# Designing an antibody Fv against OR494

The target is OR494: MEMDIRFRGDDLEALLKAAIEMIKQALKFGATITLSLDGNDLEIRITGVPEQVRKELAKEAERLAKEFGITVTRTIRGSWSLEHHHHHH

The starting Fv, numbered sequentially along each chain: VH: EVQLVESGGGLVQPGGSLRLSCAASEFPISKKQMSWVRQAPGKGLEWVSVIKLGGNTRYADSVKGRFTISRDNSKNTLYLQMNSLRAEDTGVYYCARYKNVYIDYWGQGTLVTVSS VL: DIQMTQSPSSLSASVGDRVTITCQASQDIQKVLNWYQQKPGKAPKLLIFDASNLYTGVPSRFSASGSGTDFTFTISSLQPEDIATYYCHQNFDRLQTFGQGTRLEIK

Predicted structure:
């Protein structure tokens, strides 16, 4: 299972501060983390954590988004399901 | 107060070109995501293009390859270069500023008419 | 593309009526849905952002709710100045789309 957290905002420093806190939390659980930045969108991909940890990280992401005045969205995917399933578009 | 003032609209034949401008005041355009949104006469709003923080751009499929969004930070101005214009491009073109994922300020629009 | 379907496309109501407009997204957009008001001959203006948050200076008779695919916009007591077309707007991913609009008239 992998989890995508996307922070979206106008202030790069706010995006980076929120991302740093997410990284600190995810690393406590030995997660693998990938970051990408596309303009106003900072995406954090988190793998290697169980469902209960993913729920806690989702709550933390929402708290951080509120604290820094940015928008957050998230996606959670089953790895084998995504690799073998064709979605139209 | 924040203001967005569009200009450059007019009458043009199909296949022609126009360049729209949007002069921004009271904020640096370089620090905001900006869009063009259009409205055909009597119709709804249609998103056209966005320029993101850092300069990345996205386009609606209906204009991709024909329109180019850009900005000049020294003039605090957003642009839309419209090439290969078609009758269906007719409408009012609004400049739009984002906060996060929503548009918090709109200009008053500039009319583009594409007709033979 | 994420399609946004607004209902109804138009309606007439009396001053003081409760008015409800809905938007349905073709896929889950979480809370990344905004509502705009456009009065005749004017530019749109923001009323509600992130599904339910009232923008600064917007009267409290305006409200909205929803998440996922189903979203509702409400005017609790219609006023004469609320004559306008109302649009929902999604900005969840790469492309943005507006609903087709709901034209509101006073009877």

All structures and binding outcomes here are computed predictions, and none has been measured.

## Round 1

The changes were VH Asn56→Asp and VH Val101→Ala. Asn56 had hydrogen-bonded to target Asp38, and Val101 had rested against target Arg8 and Thr71. The variant was predicted to grip less firmly than the starting design and was dropped. It could not be placed reliably on the target. Either charge repulsion from Asp38 or the loss of valine's bulk could have contributed.

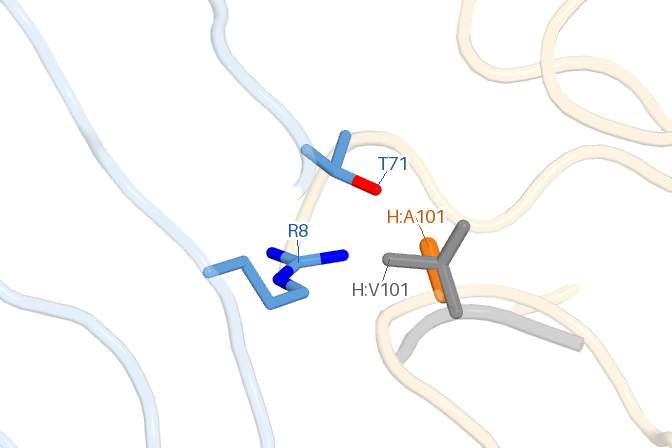
VH Val101→Ala by target Arg8 and Thr71, with the old side chain gray, the new one orange and target residues blue. In every panel, a dashed line is a polar contact in that particular model; the description keeps to bonds found in a majority of the models.

## Round 2

VH Val101→Ala returned, now with VL Gln30→Asn. Gln30 had lain against target Thr73 and hydrogen-bonded to the Arg74 backbone. Predicted binding went down, so the starting design stayed. Both shorter side chains only grazed the target. Despite new contacts nearby, they probably lacked the reach to fit closely against this strand.

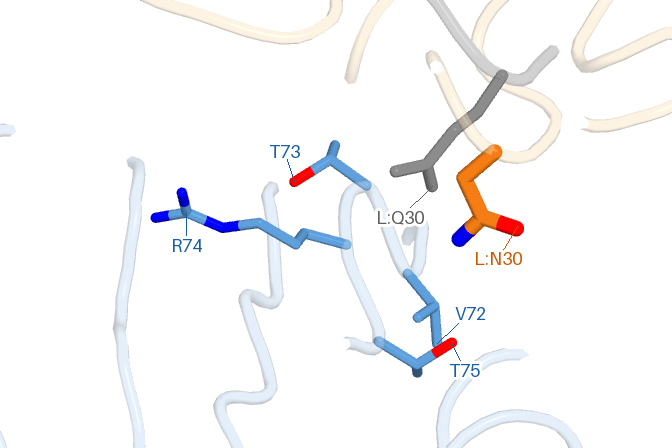
VL Gln30→Asn beside target Val72, Thr73, Arg74 and Thr75.

## Round 3

This round combined VH Lys99→Tyr and VL Phe92→Tyr. Lys99 had formed a salt bridge with target Asp10, while Phe92 had covered target Thr73 and made a backbone hydrogen bond to Arg8. The model expected binding to rise, and both changes were kept.

VH Tyr99 hydrogen-bonded to the target's Gly69 backbone, and neighboring VH Asn100 gained a hold on target Thr71. VL Tyr92 lay against target Arg74, its backbone now bonding to Arg6. This refitting apparently outweighed the lost contacts, though neither tyrosine can take sole credit.

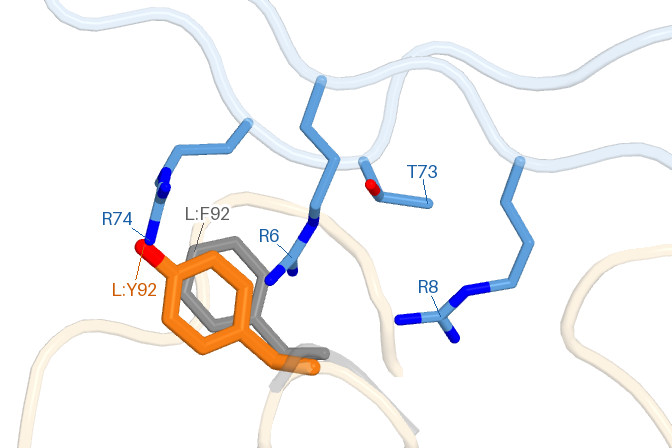
VL Phe92→Tyr among target Arg6, Arg8, Thr73 and Arg74.

## Round 4

VH Gln33→Arg replaced a CDR-H1 residue that sat against target Asn40. The predicted verdict was severe impairment relative to the best design so far, and glutamine stayed. No credible bound arrangement emerged. Arginine may be too long here, or its charge unwelcome near target Arg8.

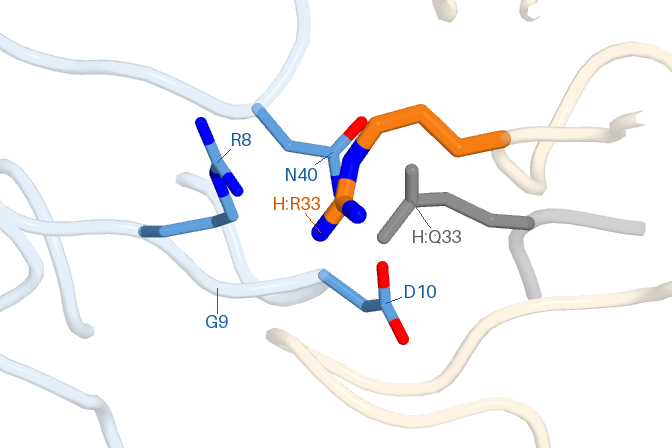
VH Gln33→Arg near target Arg8, Gly9, Asp10 and Asn40.

## Round 5

Next came VH Tyr99→Phe and VH Asn100→Ala in CDR-H3. Both original residues had hydrogen-bonded to the target's Gly69 backbone, and Asn100 had also engaged Asp10, Ile70 and Thr71. The modelled grip was far weaker, and the pair was discarded. The variant had no dependable placement, plausibly because both side chains had lost their hydrogen-bonding groups at once.

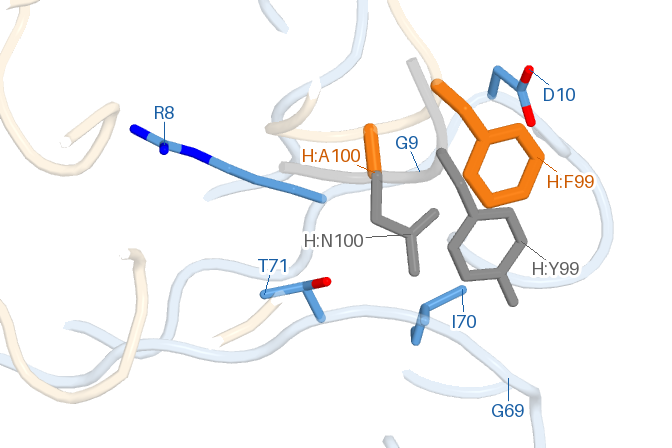
VH Tyr99→Phe and VH Asn100→Ala with target Arg8, Gly9, Asp10, Gly69, Ile70 and Thr71.

## Round 6

VL Asn91→Ser shortened a CDR-L3 residue that had hydrogen-bonded to target Arg8 through both backbone and side chain. Predicted binding moved upward, making this the best design so far. Serine kept only the backbone bond. Elsewhere, VH Lys52 regained a salt bridge to target Asp38, while VH Asn100 gave up some contact. The smaller residue may have let the interface settle more comfortably.

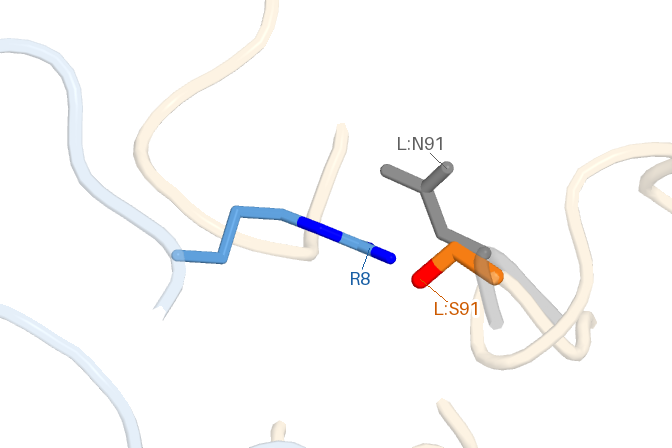
VL Asn91→Ser next to target Arg8.

## Round 7

VH Asn56→Ile was paired with VL Arg94→Lys. Asn56 had hydrogen-bonded to target Asp38, whereas Arg94 had merely brushed His89 in the target's histidine tag. Binding was expected to strengthen, and both changes were carried forward.

VH Ile56 hardly met the target, but VL Lys94 formed a salt bridge with Asp38 as VH Lys52 lost its own. VH Leu53 also recovered a backbone bond to target Asn40. The new charge pairing is a plausible cause, although it was never tested alone.

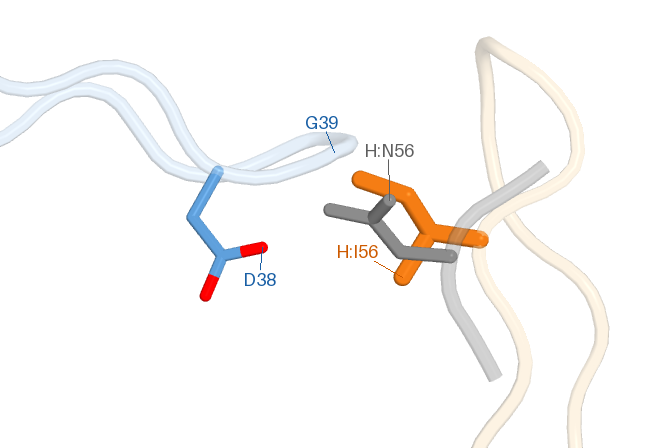
VH Asn56→Ile beside target Asp38 and Gly39.

## Round 8

VH Lys32→Leu and VH Arg58→Tyr replaced residues that had formed salt bridges with target Asp10 and Asp38, respectively. The prediction was a sharp loss of binding, so both were rejected. No convincing complex was found. Neutral side chains probably served these acidic sites poorly, but the cost cannot be divided between them.

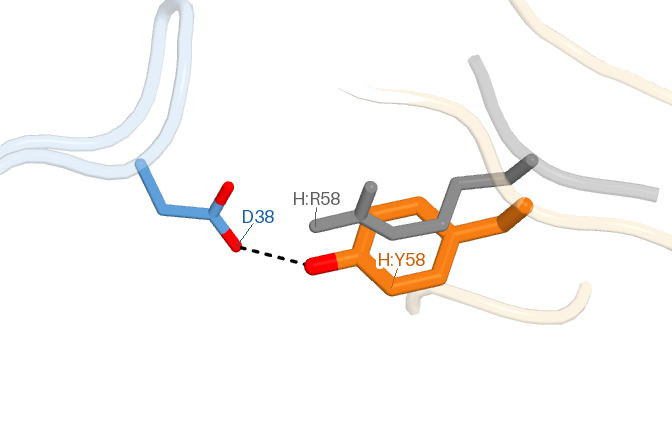
VH Arg58→Tyr near target Asp38.

## Round 9

The changes were VH Ile56→Thr and VH Tyr99→Ala. Ile56 had skimmed target Asp38 and Gly39, and Tyr99 had bonded to the Gly69 backbone. This variant was predicted to hold less firmly than the best design so far and was set aside.

VH Thr56 hydrogen-bonded to target Asp38, which traded its salt bridge with VL Lys94 for one with VH Lys52. VH Ala99 only grazed target Asp10. The gains around Asp38 apparently did not make up for the losses.

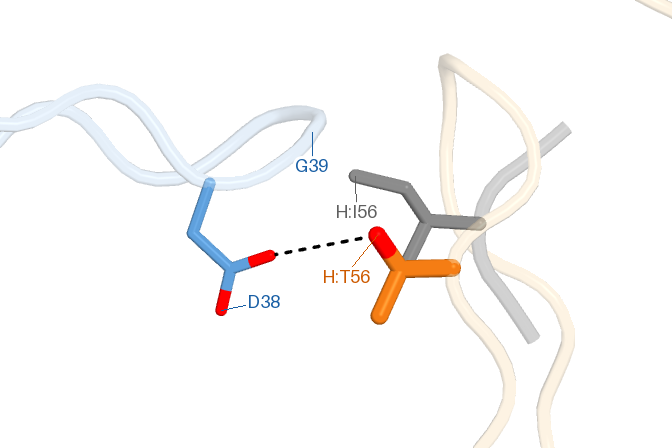
VH Ile56→Thr by target Asp38 and Gly39.

## Round 10

VH Tyr99→Leu came with VL Val32→Thr, altering the partner of target Gly69 and a residue nestled against target Thr73. Computed binding declined, and neither was kept. Leu99 lost the Gly69 bond, and Thr32 made only glancing contact with target Arg8 and Thr73. Leucine's inability to donate a side-chain hydrogen bond or threonine's greater polarity could each have mattered.

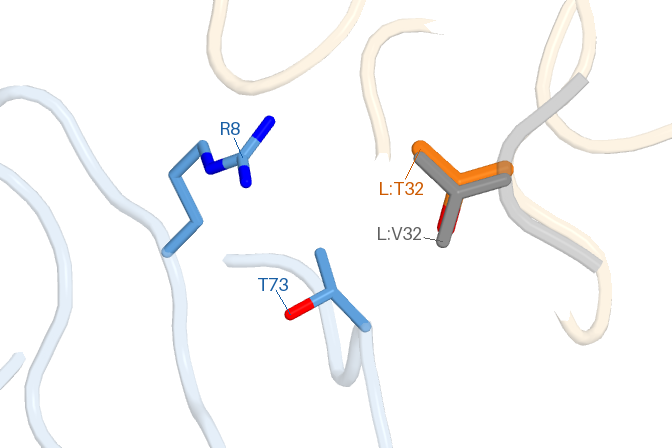
VL Val32→Thr near target Arg8 and Thr73.

## Round 11

VH Tyr99→Thr changed only the residue bonding to the target's Gly69 backbone. The model expected binding to fall steeply, and tyrosine remained. The variant could not be positioned with confidence. A hydroxyl alone seems insufficient, probably because it needs tyrosine's long, rigid ring to carry it to Gly69.

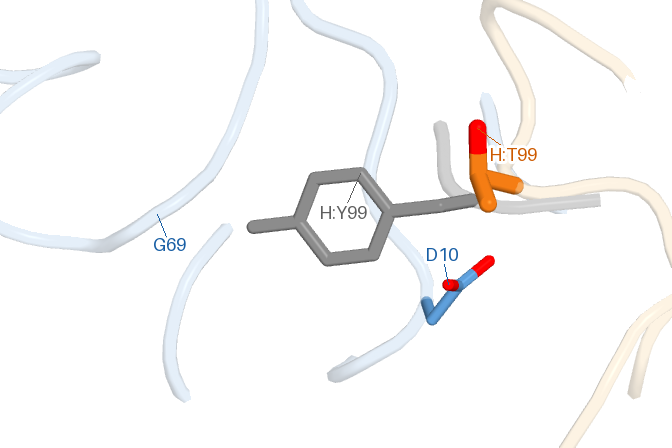
VH Tyr99→Thr, laid onto the earlier design's pose, with target Asp10 and Gly69.

## Round 12

VL Tyr92→Leu replaced the ring lying against target Arg74, at a position whose backbone bonded to Arg6. Binding was predicted to be badly impaired, and the change was dropped. Leucine contacted target Thr73 and bonded through its backbone to Arg8, just as the original phenylalanine had. Tyrosine's broad face may suit Arg74 better, though the contacts alone do not explain so large a loss.

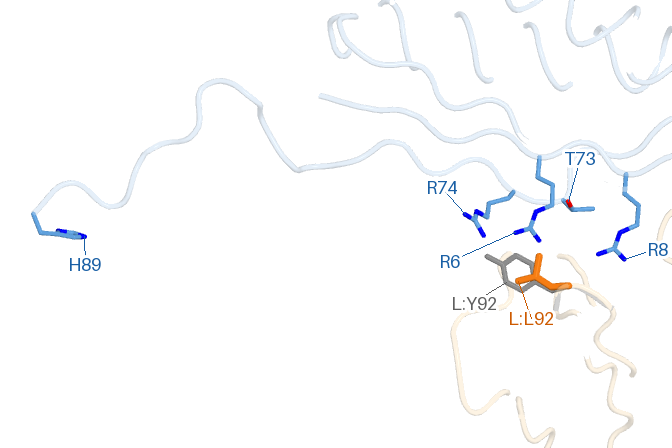
VL Tyr92→Leu with target Arg6, Arg8, Thr73, Arg74 and His89.

## Round 13

VH Tyr99→His accompanied VL Ser91→Leu. The old residues had bonded to the target's Gly69 backbone and Arg8, respectively. The predicted grip loosened, leaving the best design so far unchanged.

VL Leu91 preserved the backbone bond to target Arg8, but VH His99 scarcely reached Asp10 and missed Gly69. VH Asn100 exchanged its bond to target Thr71 for bonds to Asp10. Histidine was probably too short, although leucine's bulk may also have contributed.

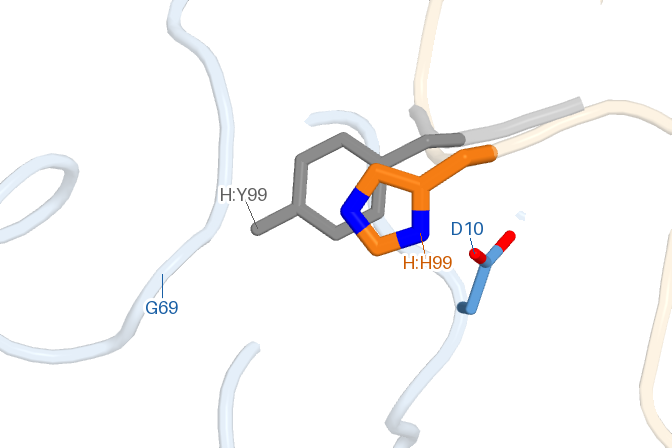
VH Tyr99→His near target Asp10 and Gly69.

## Round 14

VH Asn100→Asp altered a residue that touched target Ile70 and hydrogen-bonded to Thr71 and the Gly69 backbone. Predicted binding dropped sharply, so asparagine was retained. No reliable complex emerged. Aspartate has nearly the same shape, but it probably could not replace the amide as a hydrogen-bond donor, and it brought negative charge near target Asp10.

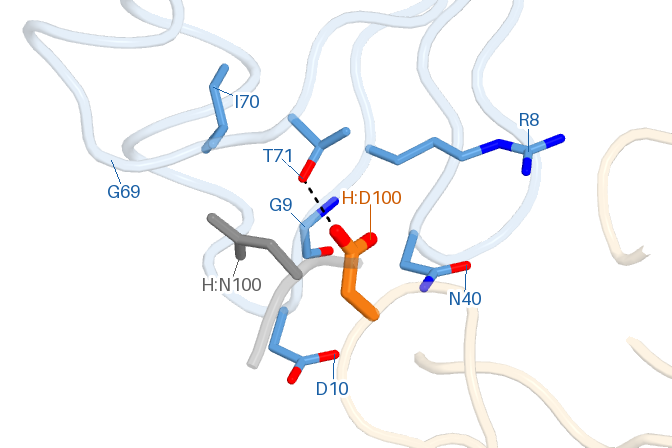
VH Asn100→Asp among target Arg8, Gly9, Asp10, Asn40, Gly69, Ile70 and Thr71.

## Round 15

VH Leu53→Ile was combined with VL Lys94→Tyr. Leu53 had rested on target Gly39 and made a backbone bond to Asn40, while Lys94 had paired with Asp38. The model expected much weaker binding, and both were rejected. The variant found no trustworthy placement. Losing the salt bridge could explain this, as could isoleucine's branching close to the backbone.

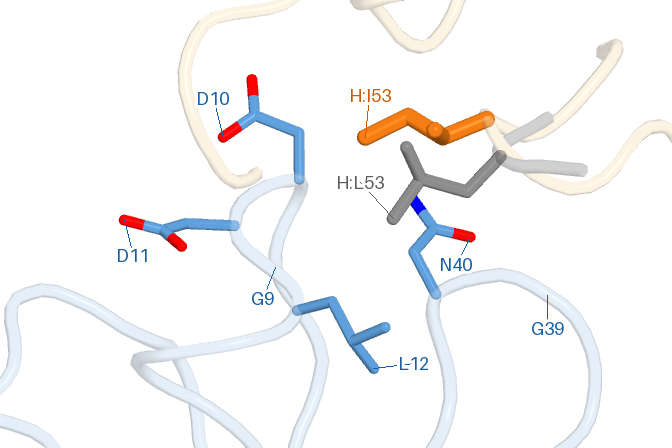
VH Leu53→Ile with target Gly9, Asp10, Asp11, Leu12, Gly39 and Asn40.

## The final design

The best design overall came from round 7: VH: EVQLVESGGGLVQPGGSLRLSCAASEFPISKKQMSWVRQAPGKGLEWVSVIKLGGITRYADSVKGRFTISRDNSKNTLYLQMNSLRAEDTGVYYCARYYNVYIDYWGQGTLVTVSS VL: DIQMTQSPSSLSASVGDRVTITCQASQDIQKVLNWYQQKPGKAPKLLIFDASNLYTGVPSRFSASGSGTDFTFTISSLQPEDIATYYCHQSYDKLQTFGQGTRLEIK

It carried VH Asn56→Ile and Lys99→Tyr, together with VL Asn91→Ser, Phe92→Tyr and Arg94→Lys. Its interface was modelled with confidence, and it was predicted to bind far better than the start.

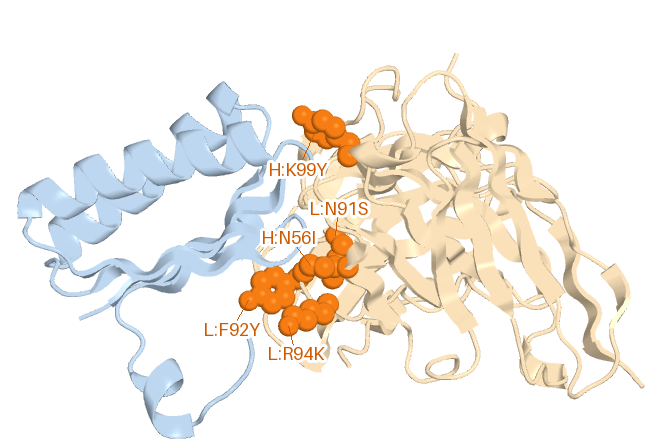
The whole final complex, with the target pale blue, the binder pale orange and side chains that differ from the start as orange spheres.

## What OR494 wants from a binder

At the target's acidic residues, the predictions favored positive partners: VH Lys32 for Asp10, and VH Arg58 and VL Lys94 for Asp38. Between these sites, they favored VH Gln33 against target Asn40 and VH Leu53 over Gly39. A hydrogen bond from VH position 56 appeared dispensable.

Around target Gly69 to Thr71, they favored neutral hydrogen-bond donors with the right reach, VH Tyr99 and Asn100, with VH Val101 alongside. Along the target's strands, they favored VL Tyr92 against Arg74, a small VL Ser91 bonding through its backbone to Arg8, and VL Gln30 and Val32 along Thr73 to Thr75.

The clearest things to avoid, each predicted to be very costly on its own, were arginine at VH 33, threonine at VH 99, aspartate at VH 100 and leucine at VL 92. The predictions also argued against removing the charges facing Asp10 and Asp38 or shortening VH Val101 and VL Gln30, although that evidence came only from paired changes.